# Binding an acidic helical face on a Leptospira DUF4325 protein

The target is a DUF4325 domain-containing protein from Leptospira, and the binder is a 64-residue minibinder. Nothing here was tested at the bench: the structures and the outcomes alike were computed by a structure prediction model.

Target sequence: MTFKIFDHIGKSGLDSDKAVRFINEVVVPNSITSEEKIVLDFFGIHNVNSSFVNALFLNLFVKFGSEIVSNRLKVINCRSNIADIVEAGIDYSFERSKELIAT

Starting binder: MSREARDAFDYLKFHIKRLGRGEIERPRVERLLAILSREYFASGGDPEKFQEIERLYREALRAS

This is the structural model for those sequences.
């Protein structure tokens, strides 16, 4: 299932509370009982910060488990200026989620 | 320090440690440094604390 981040966030991902709401209120309810790909569409997103990216992916990985990175998660349409921070955020949140789950 | 500054710091620290283990390419960490240092200081990050990032980066380069 494809989730257009722009429709919920607008052009700037700077507010981590909005990222939390998007994951918990939109993505999780539509994906928790499915094995379909979770496609996060960054089309129209011009800029993000590390807090937003952390909140987005950490919450996702905690809800679905760290396996989601290899099996279900797909990220599309990142502009070149945000691609590095988004990819780095996936890697960071993946390892962070394992620490939180493994307690 | 603000949440945004702390998050930028933790991101950098994580990827610098990966660089020292050979798990990420140096040019990619350099791009992350440019982006996240700007974010850190724009968010009111402590310049003295940021010296830890610079030190860790130099150490990672020697290890890699």
């Amino acid at each position: 299932m494809t989730f257009k981040i722009f429709d919920h966030i607008g052009k700037s991902g700077l507010d981590s509370d909005k990222a939390v709401r998007f994951i918990n209120e939109v993505v999780v309810p539509n994906s928790i009982t499915s094995e379909e790909k979770i496609v996060l569409d960054f089309f129209g997103i011009h800029n993000v910060n590390s807090s937003f990216v952390n909140a987005l992916f950490l919450n996702l990985f905690v809800k679905f488990g760290s396996e989601i990175v290899s099996n279900r998660l797909k990220v599309i349409n990142c502009r070149s200026n945000i691609a590095d921070i988004v990819e780095a955020g996936i890697d960071y949140s993946f390892e962070r989620s394992k620490e939180l789950i493994a307690t | 320090m603000s949440r945004e500054a702390r998050d930028a710091f933790d991101y950098l620290k994580f990827h610098i440690k990966r660089l020292g283990r050979g798990e990420i390419e140096r040019p990619r960490v350099e791009r992350l440094l440019a982006i996240l240092s700007r974010e850190y200081f724009a968010s009111g990050g402590d310049p003295e604390k940021f010296q830890e990032i610079e030190r860790l980066y130099r150490e990672a380069l020697r290890a890699s």

The site poses a mixed chemical problem. On the target, Asp84, Glu87, Asp91 and Glu95 give one side a strong negative charge. Beside them lie small polar residues (Ser50, Ser51, Asn54) and a modest greasy strip of Ile85, Ala88 and Tyr92. A binder must answer the charge, satisfy the polar groups and still bury some hydrophobic surface.

The starting binder was modelled as using two helices. In helix 1, Asp7, Tyr11, Phe14 and Arg18 faced the target; in helix 2, Arg28, Arg31, Leu32 and Glu39 did. Each candidate below altered the running best, and replaced it only if predicted to do better.

## Alanine 8 to glutamate, tyrosine 11 to tryptophan

This candidate was predicted to bind about as tightly as the starting design, which stayed the running best. In helix 1, Ala8 had made a backbone hydrogen bond to the target's Ser50; Glu8 reached the same serine with its side chain. Trp11 lost tyrosine's hydrogen bond to Asn54 but spread onto Val53 and Ile85. Elsewhere, the binder's Asp7 and Leu36 each lost a packing contact. The gains and losses may simply have cancelled.

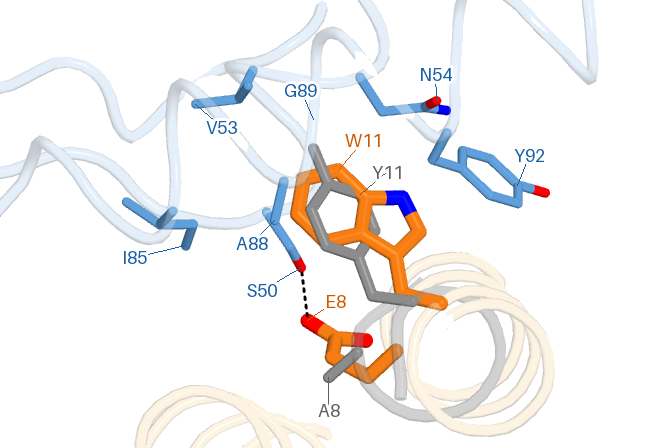
Tyrosine 11 to tryptophan and alanine 8 to glutamate, with the old side chains gray, the new ones orange, and the target's Ser50, Val53, Asn54, Ile85, Ala88, Gly89 and Tyr92 blue. Dashes in these pictures mark polar contacts in a single prediction; the discussion ignores those that don't recur across predictions.

## Aspartate 7 to glutamate, phenylalanine 14 to valine, isoleucine 35 to threonine

Together these substitutions were predicted to weaken binding greatly, and they were dropped. Asp7 had hydrogen-bonded to the target's Ser51, Phe14 had lain against Asp91, Tyr92 and Glu95, and Ile35 had only grazed Asp84 and Ile85. The model could not place the new binder reliably, so its contacts cannot be compared. Valine's smaller, ringless side chain probably covers less of Tyr92, but the three changes were not separated.

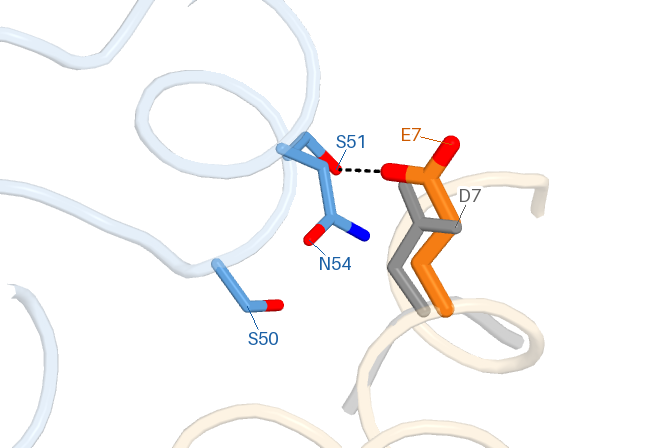
Aspartate 7 to glutamate, with the target's Ser50, Ser51 and Asn54.

## Histidine 15 to asparagine, serine 43 to alanine

This pair was predicted to strengthen binding by a large margin, and both substitutions entered the running best. The contacts do not explain why. His15, in helix 1, had hydrogen-bonded to the backbone of the target's Ala88 and rested against it; Asn15 made only marginal contact there. Residue 43 did not touch the target in either form, while the binder's Tyr11 gained contact with Val53. Perhaps the smaller asparagine eased crowding beside Ala88.

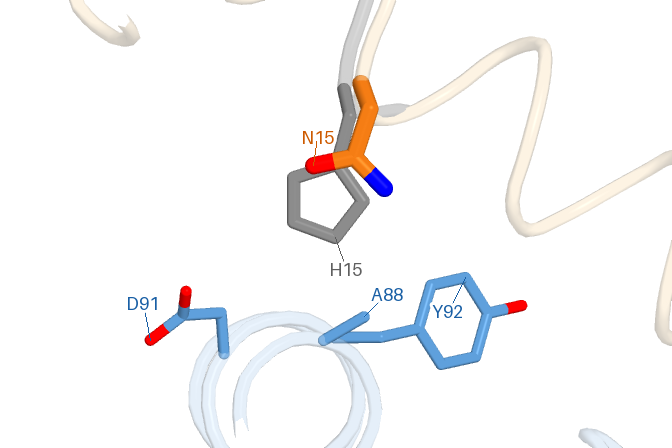
Histidine 15 to asparagine, with the target's Ala88, Asp91 and Tyr92.

## Arginine 28 to tryptophan, glutamate 39 to glycine

This candidate was much less likely to bind, by the model, so the running best stood. Both positions lie in helix 2. Arg28 had formed salt bridges with the target's Glu87 and Asp91, while Glu39 had hydrogen-bonded to Ser50 and packed against Asn49. No dependable placement emerged for the variant. Glycine has no side chain with which to replace glutamate's hydrogen bonds, a plausible part of the loss, though tryptophan's share is unknown.

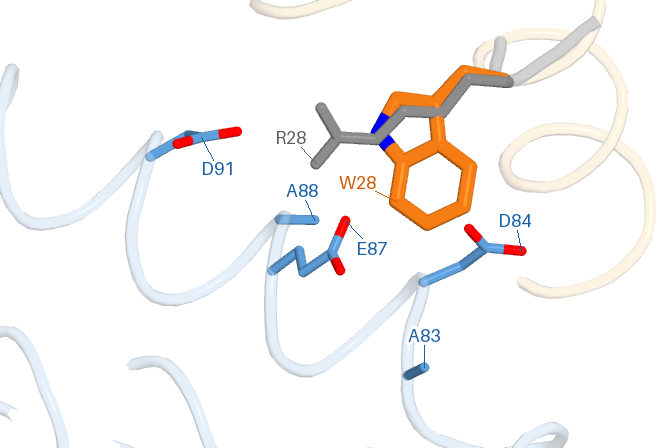
Arginine 28 to tryptophan, laid onto the earlier design's pose, with the target's Ala83, Asp84, Glu87, Ala88 and Asp91.

## Phenylalanine 14 to lysine, arginine 28 to tyrosine, leucine 32 to tyrosine

The three substitutions together were expected to hurt badly, and none was kept. Phe14 had covered the target's Asp91, Tyr92 and Glu95; Arg28 had paired with Glu87 and Asp91; Leu32 had sat against Asp84 and Ala88. The prediction gave no trustworthy arrangement to replace these. Lysine could in principle attract the nearby acids, but it lacks phenylalanine's aromatic surface, which may have mattered more.

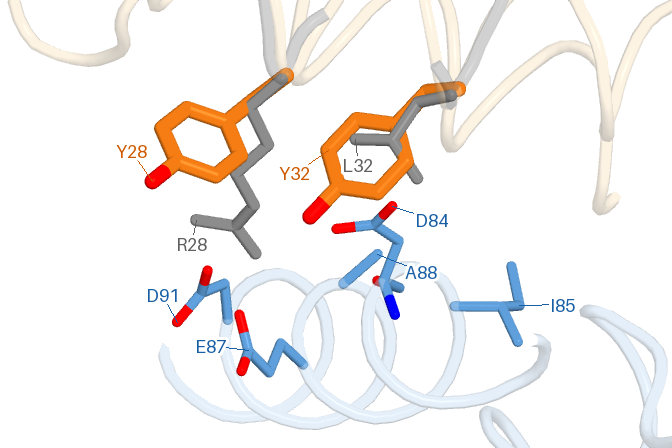
Arginine 28 to tyrosine and leucine 32 to tyrosine, laid onto the earlier design's pose, with the target's Asp84, Ile85, Glu87, Ala88 and Asp91.

## Aspartate 10 to asparagine, alanine 43 to serine, leucine 61 to alanine

No real change in binding was predicted, and the running best was retained. Asp10, in helix 1, lay against the target's Tyr92, and so did Asn10, which is nearly the same size but uncharged. Residues 43 and 61 made no lasting contact with the target before or after. Since serine 43 was restored here at no apparent cost, the earlier large gain more likely came from asparagine 15 than from alanine 43.

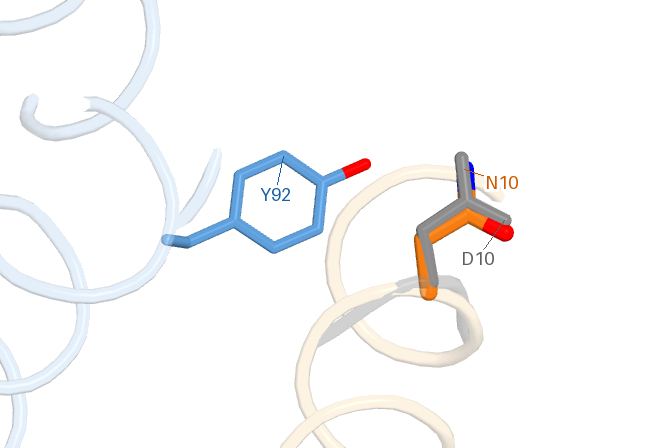
Aspartate 10 to asparagine, with the target's Tyr92.

## Lysine 17 to arginine, arginine 28 to tyrosine

This candidate was predicted to bind about as well as the running best, which was left as it was. Residue 17 stayed clear of the target. Arg28 gave up its salt bridges with Glu87 and Asp91, but Tyr28 packed against Asp84 and Glu87 and hydrogen-bonded to the backbone of Asp84 and Ala88. Those new contacts may have made up for the lost charge pairing. The result also suggests that tyrosine 28 was not the main fault in the earlier triple change.

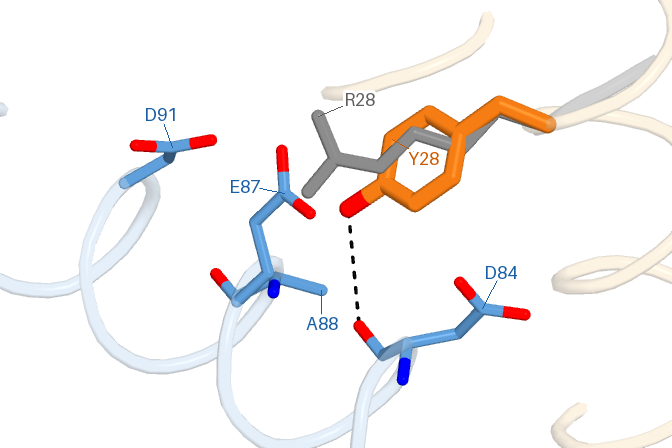
Arginine 28 to tyrosine, with the target's Asp84, Glu87, Ala88 and Asp91.

## Arginine 3 to lysine, glutamate 4 to valine, glutamate 39 to alanine

Binding was predicted to be far weaker, and the set was rejected. At the start of helix 1, Arg3 had hydrogen-bonded to the target's Ser16 and paired with Asp17, while Glu4 had made slight contact with Ser50 and Ser51. In helix 2, Glu39 had bonded to Ser50. The variant's pose was too uncertain to read. Lysine keeps the positive charge, so the likelier culprit is alanine 39, which cannot make glutamate's side-chain hydrogen bonds; valine 4 cannot be excluded.

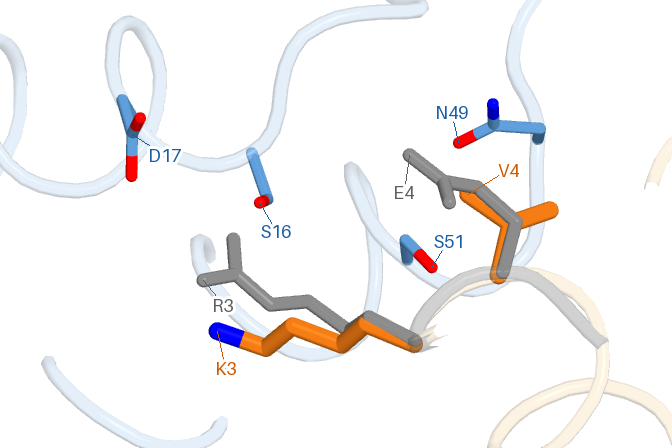
Arginine 3 to lysine and glutamate 4 to valine, laid onto the earlier design's pose, with the target's Ser16, Asp17, Asn49 and Ser51.

## Aspartate 7 to serine, arginine 28 to leucine, arginine 31 to methionine

By the model, this candidate was far less likely to bind, and the running best held. Asp7 had bonded to the target's Ser51, Arg28 had paired with Glu87 and Asp91, and Arg31 had paired with Asp84. The model offered no firm interface in their place. Two positive charges facing an acidic surface were lost at once, which probably contributed.

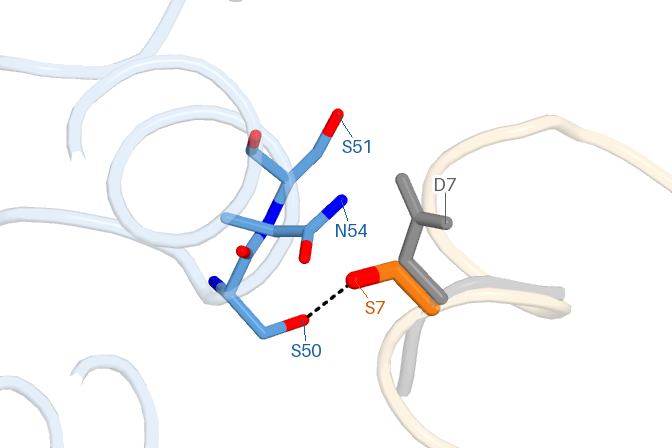
Aspartate 7 to serine, with the target's Ser50, Ser51 and Asn54.

## Aspartate 7 to glutamate, arginine 31 to threonine

This pair, too, was predicted to diminish binding severely, and neither change was adopted. Asp7 had touched the target's Ser50 and Ser51, and Arg31 had held a salt bridge with Asp84. Again the binder could not be positioned with any certainty. Glutamate preserves the charge at position 7, whereas uncharged threonine cannot pair with Asp84, so position 31 is the stronger suspect, though not an isolated one.

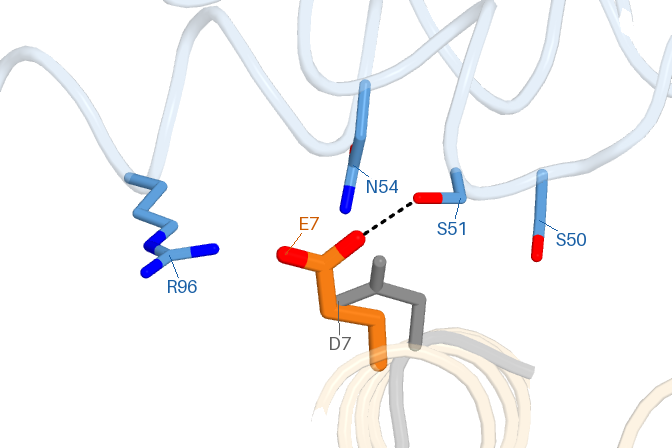
Aspartate 7 to glutamate, with the target's Ser50, Ser51, Asn54 and Arg96.

## Phenylalanine 14 to tyrosine, leucine 32 to glutamine

The two substitutions were expected to hurt a great deal, and the running best was unchanged. Phe14 had covered the target's Asp91, Tyr92 and Glu95 from helix 1, and Leu32 had nestled against Asp84 and Ala88 from helix 2. The variant's interface was left unresolved. Tyrosine keeps the aromatic ring, but glutamine puts a polar group where leucine had been greasy, which may be the costlier change.

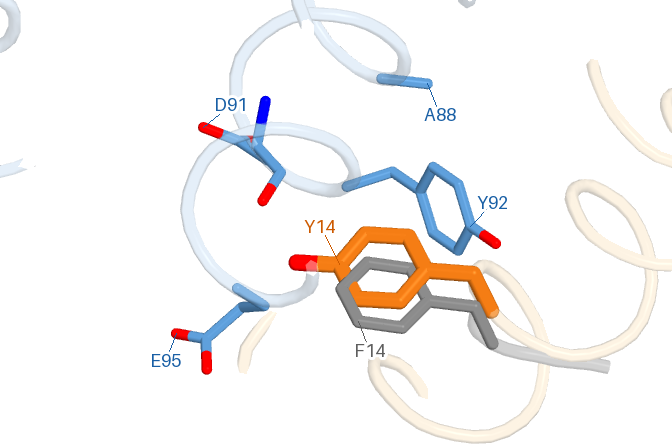
Phenylalanine 14 to tyrosine, with the target's Ala88, Asp91, Tyr92 and Glu95.

## Aspartate 7 to histidine, tyrosine 11 to phenylalanine, arginine 31 to valine

Binding was predicted to weaken sharply, and all three changes were discarded. This time the contacts could be read. His7 still met the target's Ser50 and Ser51, and Phe11 kept tyrosine's packing but lost its hydrogen bonds to Asn54. Val31 touched Asp84 without the salt bridge. Tryptophan 11 had also lost the side-chain bond to Asn54 without a predicted penalty, so the missing charge at position 31 seems the better explanation.

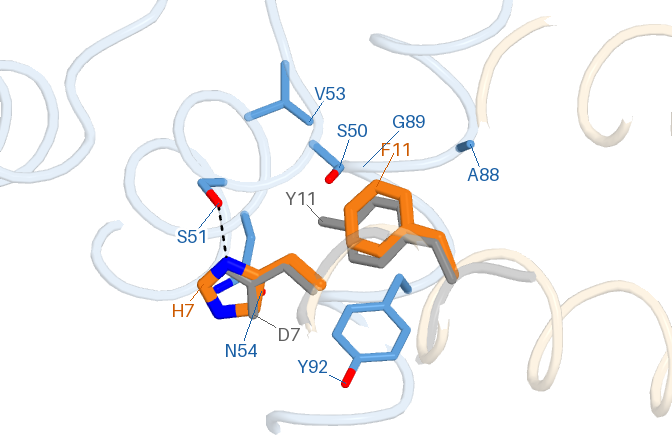
Tyrosine 11 to phenylalanine and aspartate 7 to histidine, with the target's Ser50, Ser51, Val53, Asn54, Ala88, Gly89 and Tyr92.

## Alanine 8 to threonine, aspartate 10 to phenylalanine

This candidate was predicted to bind more weakly, and the running best remained. The contacts give little reason. Thr8 replaced alanine's backbone hydrogen bond to the target's Ser50 with one from its side chain, and Phe10 still lay against Tyr92. The binder's Arg3 and Glu4 even gained backbone hydrogen bonds to Ser51. Phenylalanine is much larger than aspartate and may have strained its surroundings.

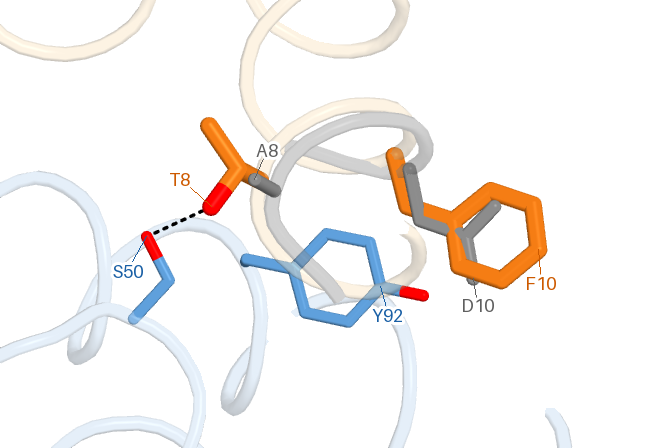
Alanine 8 to threonine and aspartate 10 to phenylalanine, with the target's Ser50 and Tyr92.

## Aspartate 10 to glutamate, phenylalanine 14 to leucine, arginine 18 to tyrosine

The combination was predicted to weaken binding, and it was not carried forward. Glu10 kept its contact with the target's Tyr92. Leu14 held on to Tyr92 and Glu95 but lost Asp91, and Tyr18 exchanged a salt bridge with Asp91 for packing there and a hydrogen bond to Glu95. The binder's Arg3 and Arg28 also lost salt bridges, to Asp17 and Asp91. Weaker charge pairing is a reasonable explanation, with no single substitution to blame.

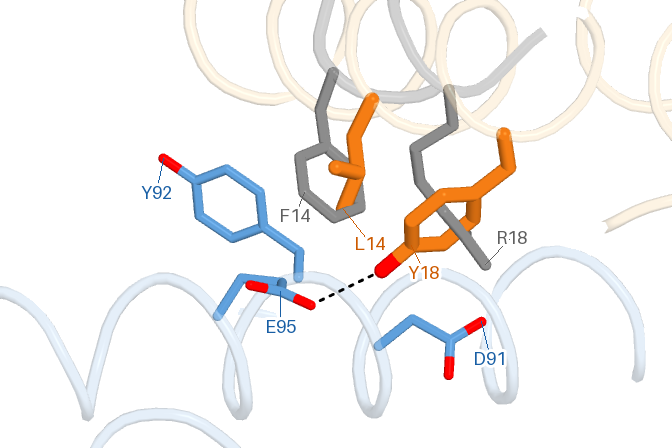
Phenylalanine 14 to leucine and arginine 18 to tyrosine, with the target's Asp91, Tyr92 and Glu95.

## Tyrosine 11 to threonine, arginine 28 to tyrosine

This pair was predicted to boost binding, and both substitutions joined the running best. Thr11 gave up most of tyrosine's broad packing, keeping a hydrogen bond to the target's Asn54 and contact with Ala88. Tyr28 packed against Asp84 and Glu87 and hydrogen-bonded to the backbone of Ala88. Asp7 gained a hydrogen bond to Asn54, while Ala8 lost its own to Ser50. These contacts do not fully account for the gain. Tyrosine 28 had been neutral alongside arginine 17, which hints at a contribution from threonine 11.

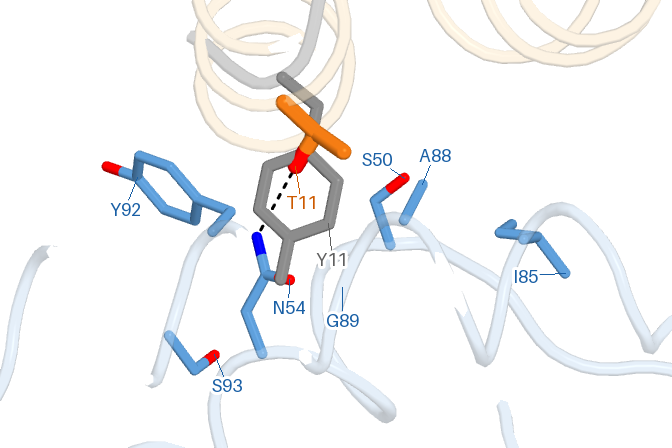
Tyrosine 11 to threonine, with the target's Ser50, Asn54, Ile85, Ala88, Gly89, Tyr92 and Ser93.

## Isoleucine 24 to valine, isoleucine 35 to leucine, serine 64 to glutamine

This candidate was predicted to bind more tightly, and all three changes were retained. Residues 24 and 64, both in loops, made no lasting contact with the target in either form. In helix 2, Ile35 had merely skimmed Asp84 and Ile85, whereas Leu35 packed against Ile85. That added greasy contact is the likeliest source of the gain, although the three were not tested apart.

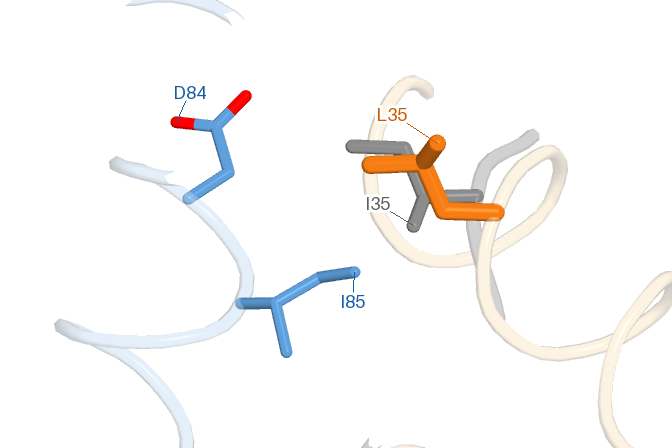
Isoleucine 35 to leucine, with the target's Asp84 and Ile85.

## The final design

The last candidate was the overall best, predicted to bind far more tightly than the starting design. It carries asparagine 15, alanine 43, threonine 11, tyrosine 28, valine 24, leucine 35 and glutamine 64.

Final binder: MSREARDAFDTLKFNIKRLGRGEVERPYVERLLALLSREYFAAGGDPEKFQEIERLYREALRAQ

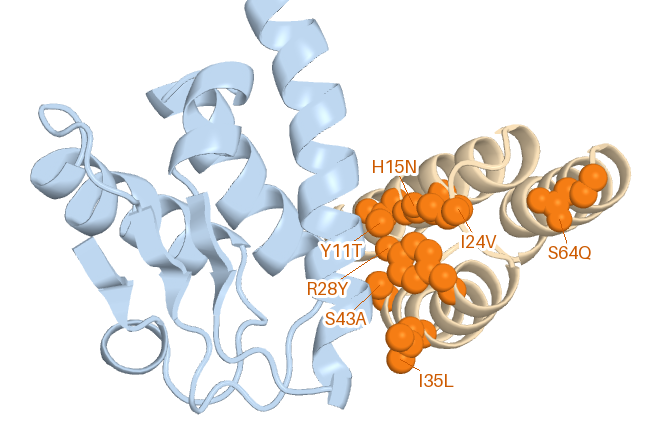
The whole final complex, with the target pale blue, the binder pale orange, and the side chains that differ from the start shown as orange spheres.

## What this target wants from a binder

The predictions favor positive charge facing the target's acids. Arg31 opposite Asp84 is the clearest case: methionine, threonine and valine there all came with large predicted losses, though always alongside a change at Asp7. Arg18 opposite Asp91 and Arg3 opposite Asp17 look worth keeping, on thinner evidence. Position 28 is more flexible, since tyrosine served as well as arginine.

They also favor an aromatic residue at 14, against Tyr92, and a greasy one at 32, against Ala88; every replacement tried at either position appeared in a weakened candidate, never alone. Leucine suits 35, beside Ile85. Glu39 should stay to hydrogen-bond with Ser50, as both glycine and alanine accompanied large losses. Asp7, near Ser51, is best left alone, though its own role was never isolated.

Close to Ala88, smaller polar side chains did well: asparagine at 15 and probably threonine at 11. At position 10, aspartate and asparagine were equivalent, while the larger phenylalanine and glutamate appeared only in weakened candidates. The main things to avoid are removing charge opposite Asp84, placing polar groups at 32, and judging a substitution by its number of contacts alone.